# A minibinder for an Acidovorax HD domain-containing protein

A histidine, paired with the aspartate that follows it, marks the largely helical site on this HD domain-containing protein from Acidovorax. An 83-residue helical minibinder lies across it. All structures and outcomes here are computed predictions, with no binding measurements behind them.

Target sequence: MTDPFVSVDLDTADSPHYLRALTDMADRRTVVADAAIYTDNGIKLVEKGARIDSRLYDRLVQHKLREPIDRHLSIENPVDVPALLAAGQALIAEEALPNMLAEALGPSAARLLAPLRSLPLPAPMACKLTVMRDQRPELFEHSLQMMTVAMFLGIKSGLAERDCSTLAAAALLHDLGVLHMDPAWSDPDQG

Starting binder: SRRRRARLEYSLSIIDRLLDLLGFDDDIIKQKAILIVVVLAQFFYYGDDDSSEEYRRLYRAILEADDPDELADVREEIARAFR

Structure prediction before any mutation:
Amino acid sequence: MTDPFVSVDLDTADSPHYLRALTDMADRRTVVADAAIYTDNGIKLVEKGARIDSRLYDRLVQHKLREPIDRHLSIENPVDVPALLAAGQALIAEEALPNMLAEALGPSAARLLAPLRSLPLPAPMACKLTVMRDQRPELFEHSLQMMTVAMFLGIKSGLAERDCSTLAAAALLHDLGVLHMDPAWSDPDQG
Amino acid sequence: SRRRRARLEYSLSIIDRLLDLLGFDDDIIKQKAILIVVVLAQFFYYGDDDSSEEYRRLYRAILEADDPDELADVREEIARAFR
């Protein structure tokens, strides 16, 4: 029986652009295959325990993989719930907009980041967020800012906690698809 | 610009599945959350003083939709506004 979270498979999962970003990240931090990586026709491309790096990109991009690449990776210093909380707290302390929102909420300011504590974060999702933090830090910051704005609106609109959690998750994750796009088309236009 | 629109459309195509796979399974709330994020993203990239009231109006319309038919109408309005 297949675990639903293990089958997190975006239509463009393992796109050339995501594979490039992931293997470039792997030059900067240790990334290890926790299981052997196979092509869809059974060829073993990567041994269990092998370290990933940017030299692997050409082999990965030439094949369709049996599973999404990021299902069985161990990553040094990954984005996890504590990392998201720390990044969100830093954002609130250091950036004008999130700071203003927290000040406007006063005693309720702790609620801005509350949904992160119960966020489901399967390994592929944690990997994608780690790649985003490493390779597209402006998108990572933007995603956290979007979450604080969405939470502020949900709190001020009186949405129930569960609805706020759904809204926060949508906001945090909304740009993950950018990792799978051609950089010429995915670079944010900054207003 | 065309880049921002293409990015948003692609992100929309996967957010619904991501939320389902993470266990956020209430269709009305999920769709409202997605639409709110669409409106917010457009405001971040395209908003100005002249258009801010339209973004506020769309946000309220999303919140006030009581059933799937009303929400579908709001979704169409947003799609046309951001075409």

Each design is compared with its parent, the best design so far, initially the starting binder. Replacements are always in the binder, and the partners they contact belong to the target.

## R3V, F44K and Y45T

In the parent, Arg3 of helix 1 rests on target Trp185. On helix 2, Phe44 covers target His142, Met146 and Val149, and Tyr45 meets His142. With these replacements, the binder likely ranks far below the parent. Val3 and Lys44 only graze the target, and Thr45 loses steady contact, suggesting that lost aromatic packing contributes.

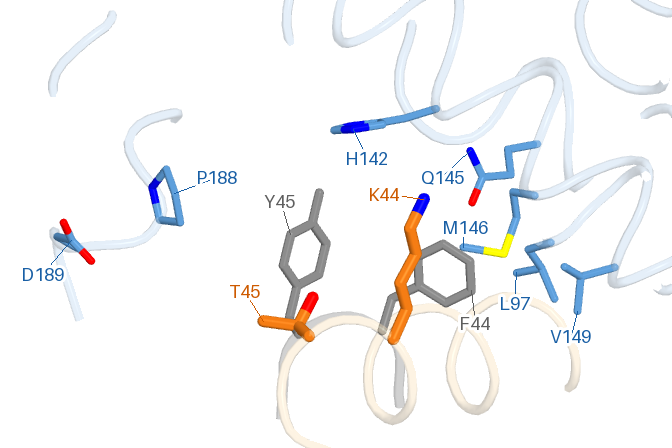
F44K and Y45T near target His142 and Met146, with old side chains gray, new ones orange and target residues blue. Here and below, any dashes link polar atoms that lie close in one sampled model; the text goes by what most predictions agree on, which may be fewer bonds.

## R4K, Y10H and R17D

Along helix 1, Arg4 forms a salt bridge with target Asp189, Tyr10 lies against Gly177, His180 and Met181, and Arg17 brushes Asp9. Assuming the binder acquires these replacements, the complex is expected to be less stable. His10 hydrogen-bonds to the Gly177 backbone but loses His180, and Lys4 trades the bridge for contact with Pro188. Asp17 sits near target Asp9 and Asp11, where repulsion is plausible.

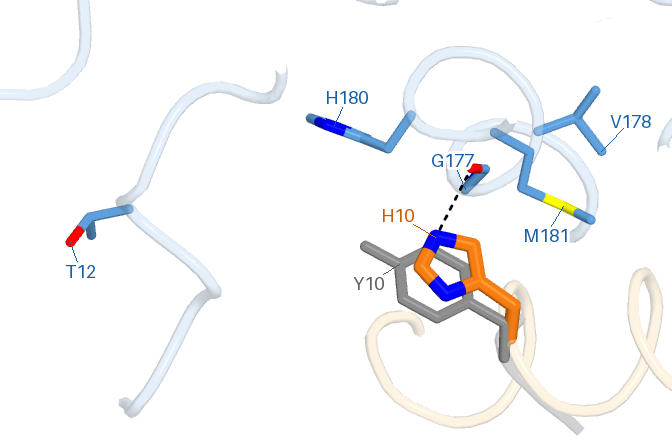
Y10H beside target Gly177, His180 and Met181.

## A6M, R7H and L63F

Binder Ala6 has no steady partner, Arg7 bridges to target Asp175 and touches Met181, and Leu63 of helix 3 skims Ser157 and Leu159. For this variant, predicted affinity declines sharply. His7 meets Val178 and Met181 without the bridge, and Met6 grazes Met181. Phe63 packs more closely and binder Asp25 gains a bridge to Arg162, so the contacts do not readily explain so large a drop.

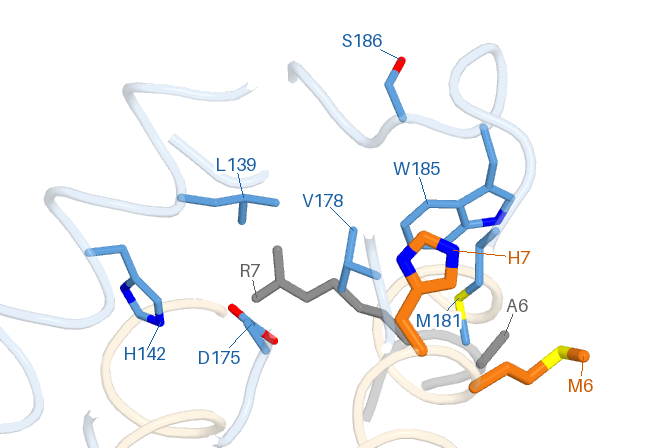
R7H and A6M near target Asp175, Val178 and Met181.

## R3Y, Y10F and L21V

Binder Arg3 contacts target Trp185, Tyr10 covers Gly177, His180 and Met181, and Leu21 has no steady partner. Against the parent, these replacements are predicted to leave a poorer binder. Tyr3 keeps Trp185, Phe10 keeps Gly177 and Met181, and Val21 brushes Met125. These modest shifts identify no clear cause.

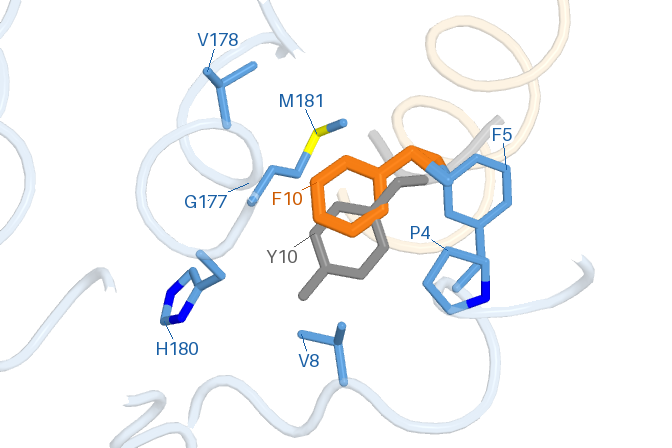
Y10F beside target Gly177, His180 and Met181.

## A33R, V37Q and F44Y

On helix 2, Ala33 fits against target Thr166 and Leu167, Val37 against Ala170, Ala171 and His174, and Phe44 against His142, Met146 and Val149. This variant is predicted to be strongly affinity-lowering. The model finds no reliable placement for it. Longer polar side chains at 33 and 37 may crowd a closely fitted, mostly nonpolar surface.

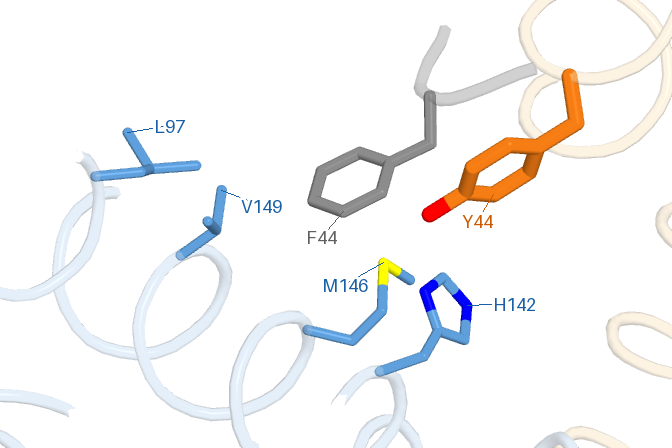
F44Y laid onto the parent's pose, near target His142, Met146 and Val149.

## R4S, I15Y and L22W

Binder Arg4 pairs with target Asp189, Ile15 contacts Ala170 and His174, and Leu22 nestles among Pro120, Pro122, Met125 and Leu173. With these replacements, the binder likely ranks far below the parent. Its position becomes uncertain, perhaps because large rings do not fit where the aliphatic side chains sat.

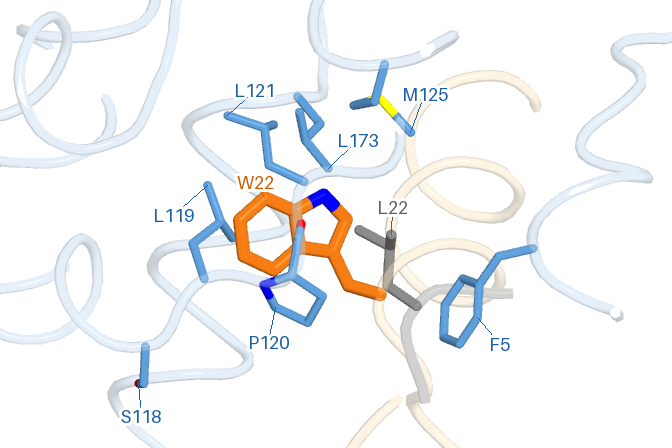
L22W laid onto the parent's pose, near target Pro120, Met125 and Leu173.

## R3Y, F44R and Y45R

Binder Arg3 again starts on target Trp185, with Phe44 and Tyr45 at the His142 patch. Assuming these replacements, the modelled complex is less stable. Arg44 hydrogen-bonds to Gln145 and keeps Met146, Arg45 bridges to Asp189, and Tyr3 disengages. The new polar bonds apparently fail to offset lost packing, including that of binder Arg7 on Met181 and Phe24 on Ser165.

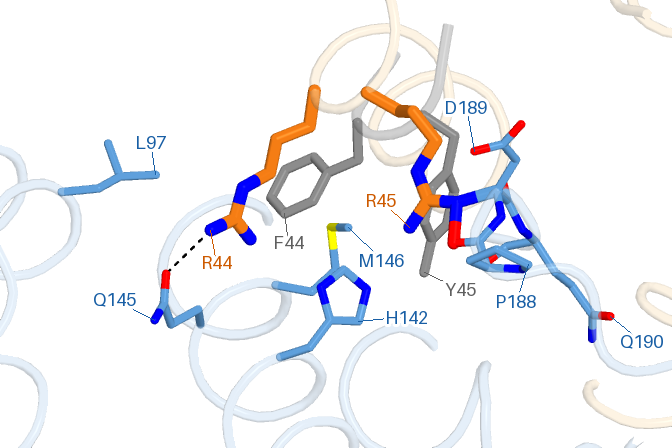
F44R and Y45R near target Gln145, Met146 and Asp189.

## A6T, R7Y and Y10S

On helix 1, Ala6 is free, Arg7 pairs with target Asp175, and Tyr10 spans Gly177, His180 and Met181. For this variant, computed affinity declines. Thr6 reaches Trp185 and Tyr7 hydrogen-bonds to Asp175, but Ser10 only skims Met181, and binder Ile14 loses target Leu10. Serine is probably too small to cover the ring's footprint.

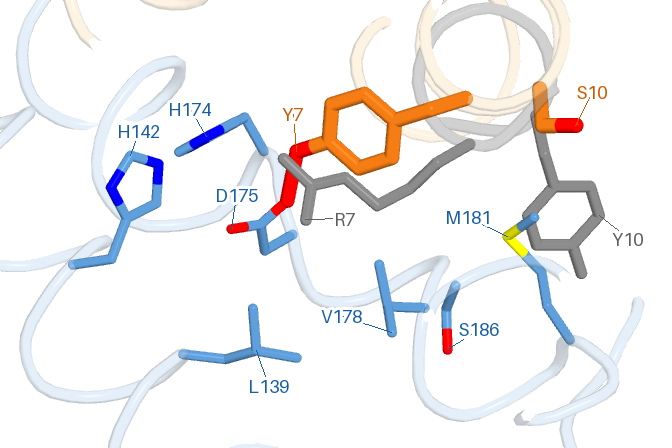
R7Y and Y10S near target Asp175, Val178 and Met181.

## R2E, A6R and R17Y

Binder Arg2 and Ala6 lack steady partners, while Arg17 grazes target Asp9. These replacements are predicted to leave a poorer binder than the parent. Glu2 stays free, Arg6 brushes Trp185, and Arg7 gains Ser186. Tyr17 settles on target Leu10 as binder Leu18 loses it, so one contact may simply displace another.

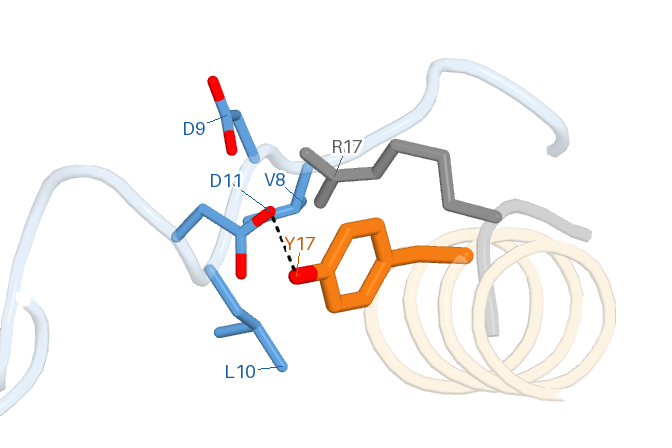
R17Y beside target Asp9, Leu10 and Asp11.

## R17V, L40M and A41N

Leu40 of helix 2 sits among target Met146, Val149, Ala150 and Leu153, while Ala41 lightly touches Met146 and Arg17 skims Asp9. The variant is predicted to be strongly affinity-lowering. No dependable binding mode emerges. Flexible methionine and polar asparagine may disturb this hydrophobic patch, although neither is tested alone.

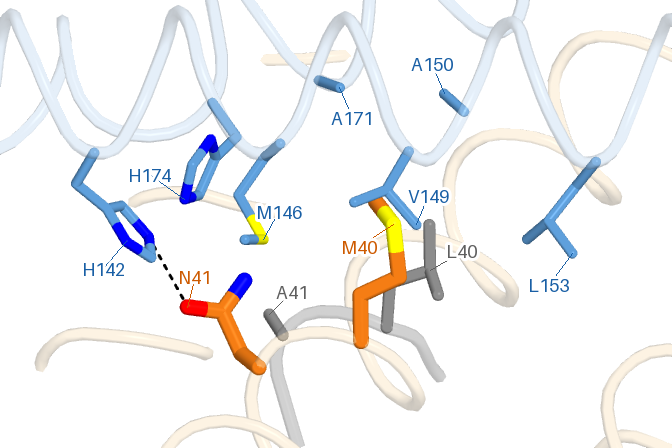
L40M and A41N near target Met146, Val149, Ala150 and Leu153.

## L18Q, K30S and A41V

Leu18 of helix 1 contacts target Leu10, Met125, Leu173 and Leu176. Binder Lys30 and Ala41 just reach Thr166 and Met146, respectively. With these replacements, the binder likely falls far below the parent. The model cannot place it with confidence, and putting a polar amide among nonpolar side chains is a plausible cause.

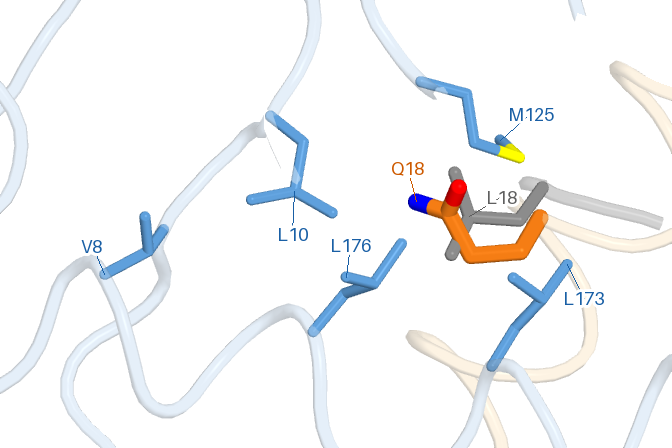
L18Q among target Leu10, Met125, Leu173 and Leu176.

## Y10L, L21F and A41Q

Binder Tyr10 lies over target Gly177, His180 and Met181, Leu21 is free, and Ala41 grazes Met146. Assuming these replacements, the complex is expected to be less stable. Phe21 gains Pro122, Pro124 and Met125, while Gln41 makes only light contacts. The new leucine at 10 disengages, and binder Arg3 and Ile14 lose partners, suggesting that a ring helps seat helix 1.

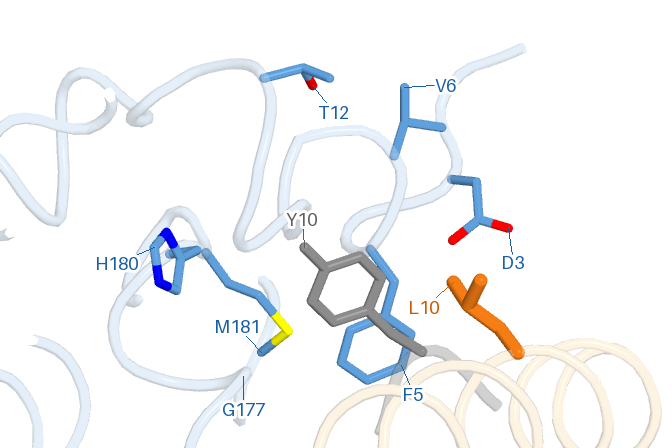
Y10L near target Gly177, His180 and Met181.

## R7E, Y10F and I15T

Binder Arg7 bridges to target Asp175, Tyr10 covers the Gly177 patch, and Ile15 meets Ala170 and His174. For this variant, predicted affinity improves, and it becomes the parent. Glu7 lies against Val178 and Met181, Phe10 against Thr12, Gly177 and Met181, and Thr15 keeps isoleucine's partners. The Arg7 bridge thus appears dispensable, but the contacts do not explain the gain. Y10F also occurred in a poorer design, so it cannot take the credit alone.

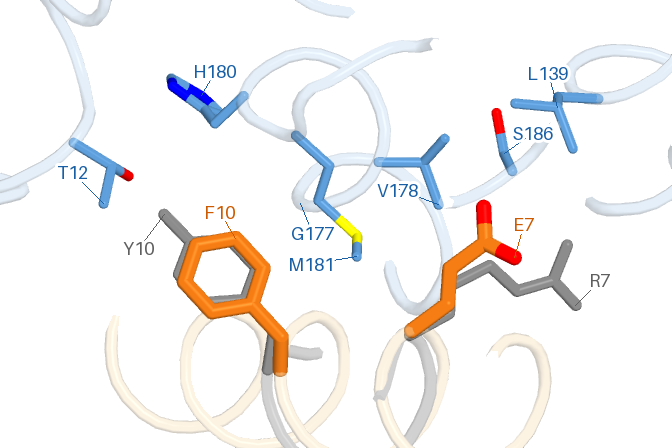
Y10F and R7E near target Thr12, Gly177, Val178 and Met181.

## L22E, F24M and Y45I

In the new parent, Leu22 contacts target Pro120, Pro122 and Met125, the loop residue Phe24 covers Ser165, Thr166 and Ala169, and Tyr45 meets His142. These replacements are predicted to leave a much poorer binder. Its placement is unresolved, possibly because a charge enters a nonpolar patch while aromatic contacts are removed.

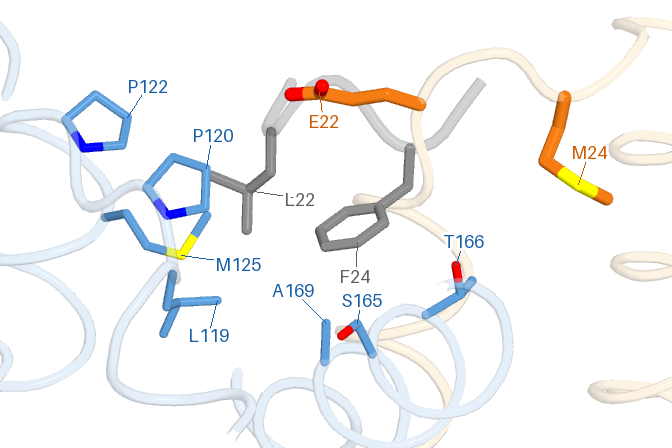
L22E and F24M laid onto the parent's pose, near target Pro120, Met125 and Thr166.

## S11D, F24T and Y59N

Binder Ser11 hydrogen-bonds to the target Val178 backbone, and Phe24 rests by Thr166. Tyr59 of helix 3 lies against Leu153 and hydrogen-bonds to its backbone and to Ser157. The variant is predicted to be strongly affinity-lowering. No trustworthy complex results. Threonine and asparagine probably lack the rings' reach, and Asp11 may suit a backbone carbonyl poorly.

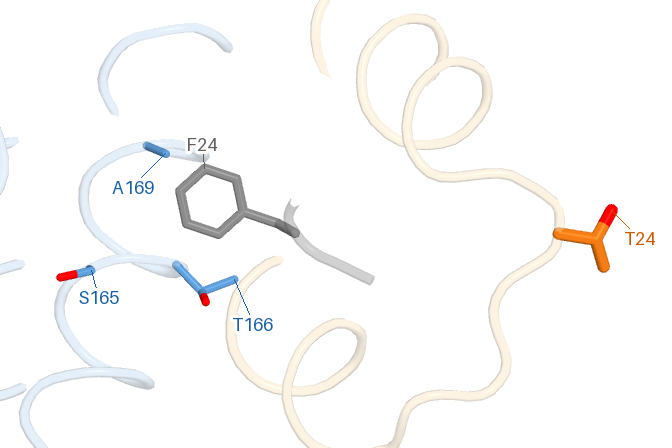
F24T laid onto the parent's pose, beside target Ser165, Thr166 and Ala169.

## R4H, F24Q and I29T

Binder Arg4 now has no steady partner, Phe24 covers target Ser165, Thr166 and Ala169, and Ile29 of helix 2 contacts Asp163 and Thr166. With these replacements, the binder likely ranks far below the parent. Docking is again uncertain, perhaps because polar side chains weaken the packing around Thr166.

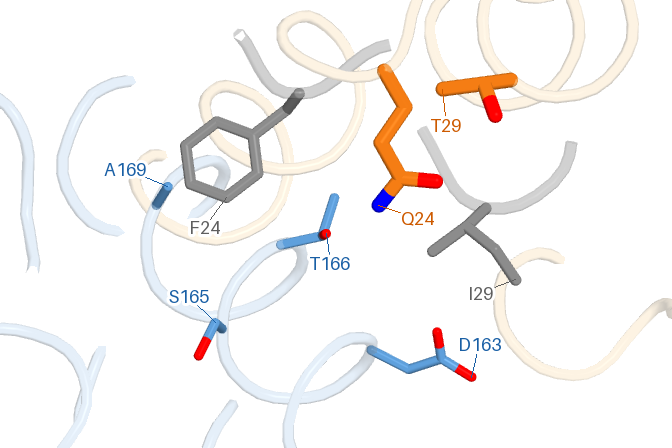
F24Q and I29T laid onto the parent's pose, near target Asp163, Thr166 and Ala169.

## R2E, A6R and L18F

Binder Arg2 and Ala6 remain unengaged, while Leu18 sits among target Leu10, Met125, Leu173 and Leu176. Assuming these replacements, the modelled complex is much more stable, and they are carried forward.

Phe18 gives up target Leu10 but adds Lys128 and Gly177, plausibly filling the pocket more fully. Glu2 reaches Pro188, and Arg6 meets Ser186 and Pro188. Binder Arg4 now bridges to Asp175, Glu7 bridges to Arg136, and Phe10 gains Trp185. Meanwhile, Thr15 loses its contacts and Arg17 loses a bridge to target Asp11. R2E and A6R previously appeared in a poorer design, which points toward L18F, but the different parent and accompanying replacement prevent isolating it.

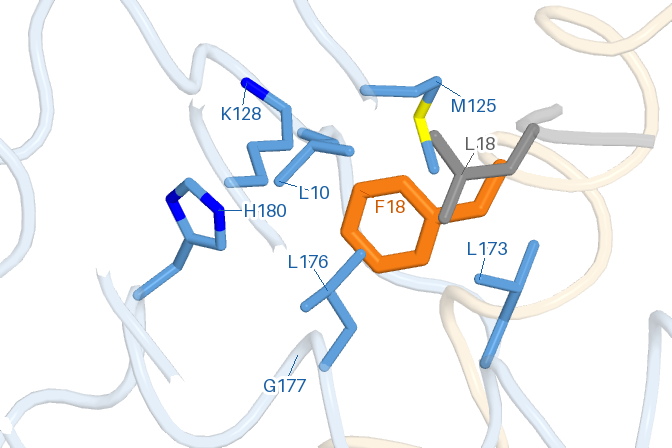
L18F among target Met125, Lys128, Leu173, Leu176 and Gly177.

## The best design

The best design carries R2E, A6R, R7E, Y10F, I15T and L18F. It is predicted to bind far better than the starting binder, with a confidently modelled interface.

Final binder: SERRRRELEFSLSITDRFLDLLGFDDDIIKQKAILIVVVLAQFFYYGDDDSSEEYRRLYRAILEADDPDELADVREEIARAFR

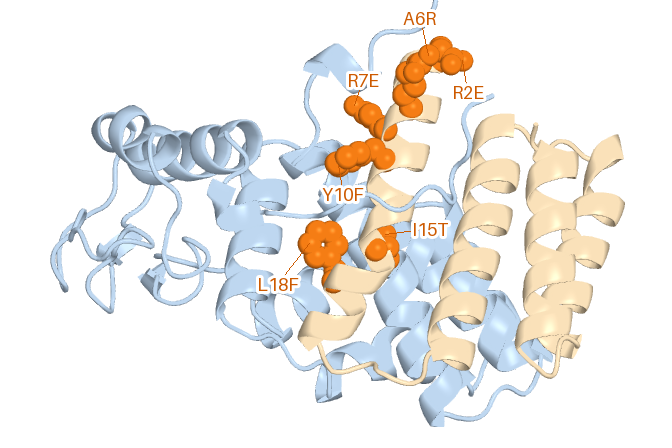
The final complex, with the target pale blue, the binder pale orange and side chains that differ from the start as orange spheres.

## What the predictions favor

Because replacements come in groups, preferences at single positions are inferences. On binder helix 1, the predictions favor an aromatic ring at 10 over target Gly177 and Met181, and phenylalanine at 18 with leucine at 22 around Met125 and Leu173. Complementary charges accompany this packing, with binder Arg4 facing Asp175 and Glu7 facing Arg136.

Elsewhere, they favor keeping binder Phe24 and Ile29 around target Thr166, compact nonpolar residues at 33 and 37, and Leu40 in the Met146 patch. Aromatic residues at 44 and 45 suit His142, and Tyr59 supplies hydrogen bonds at Leu153 and Ser157.

They disfavor polar or charged side chains in the nonpolar patches, large rings at 15 or 22, and small residues in place of the interface aromatics. A new salt bridge or hydrogen bond does not appear to make up for lost packing.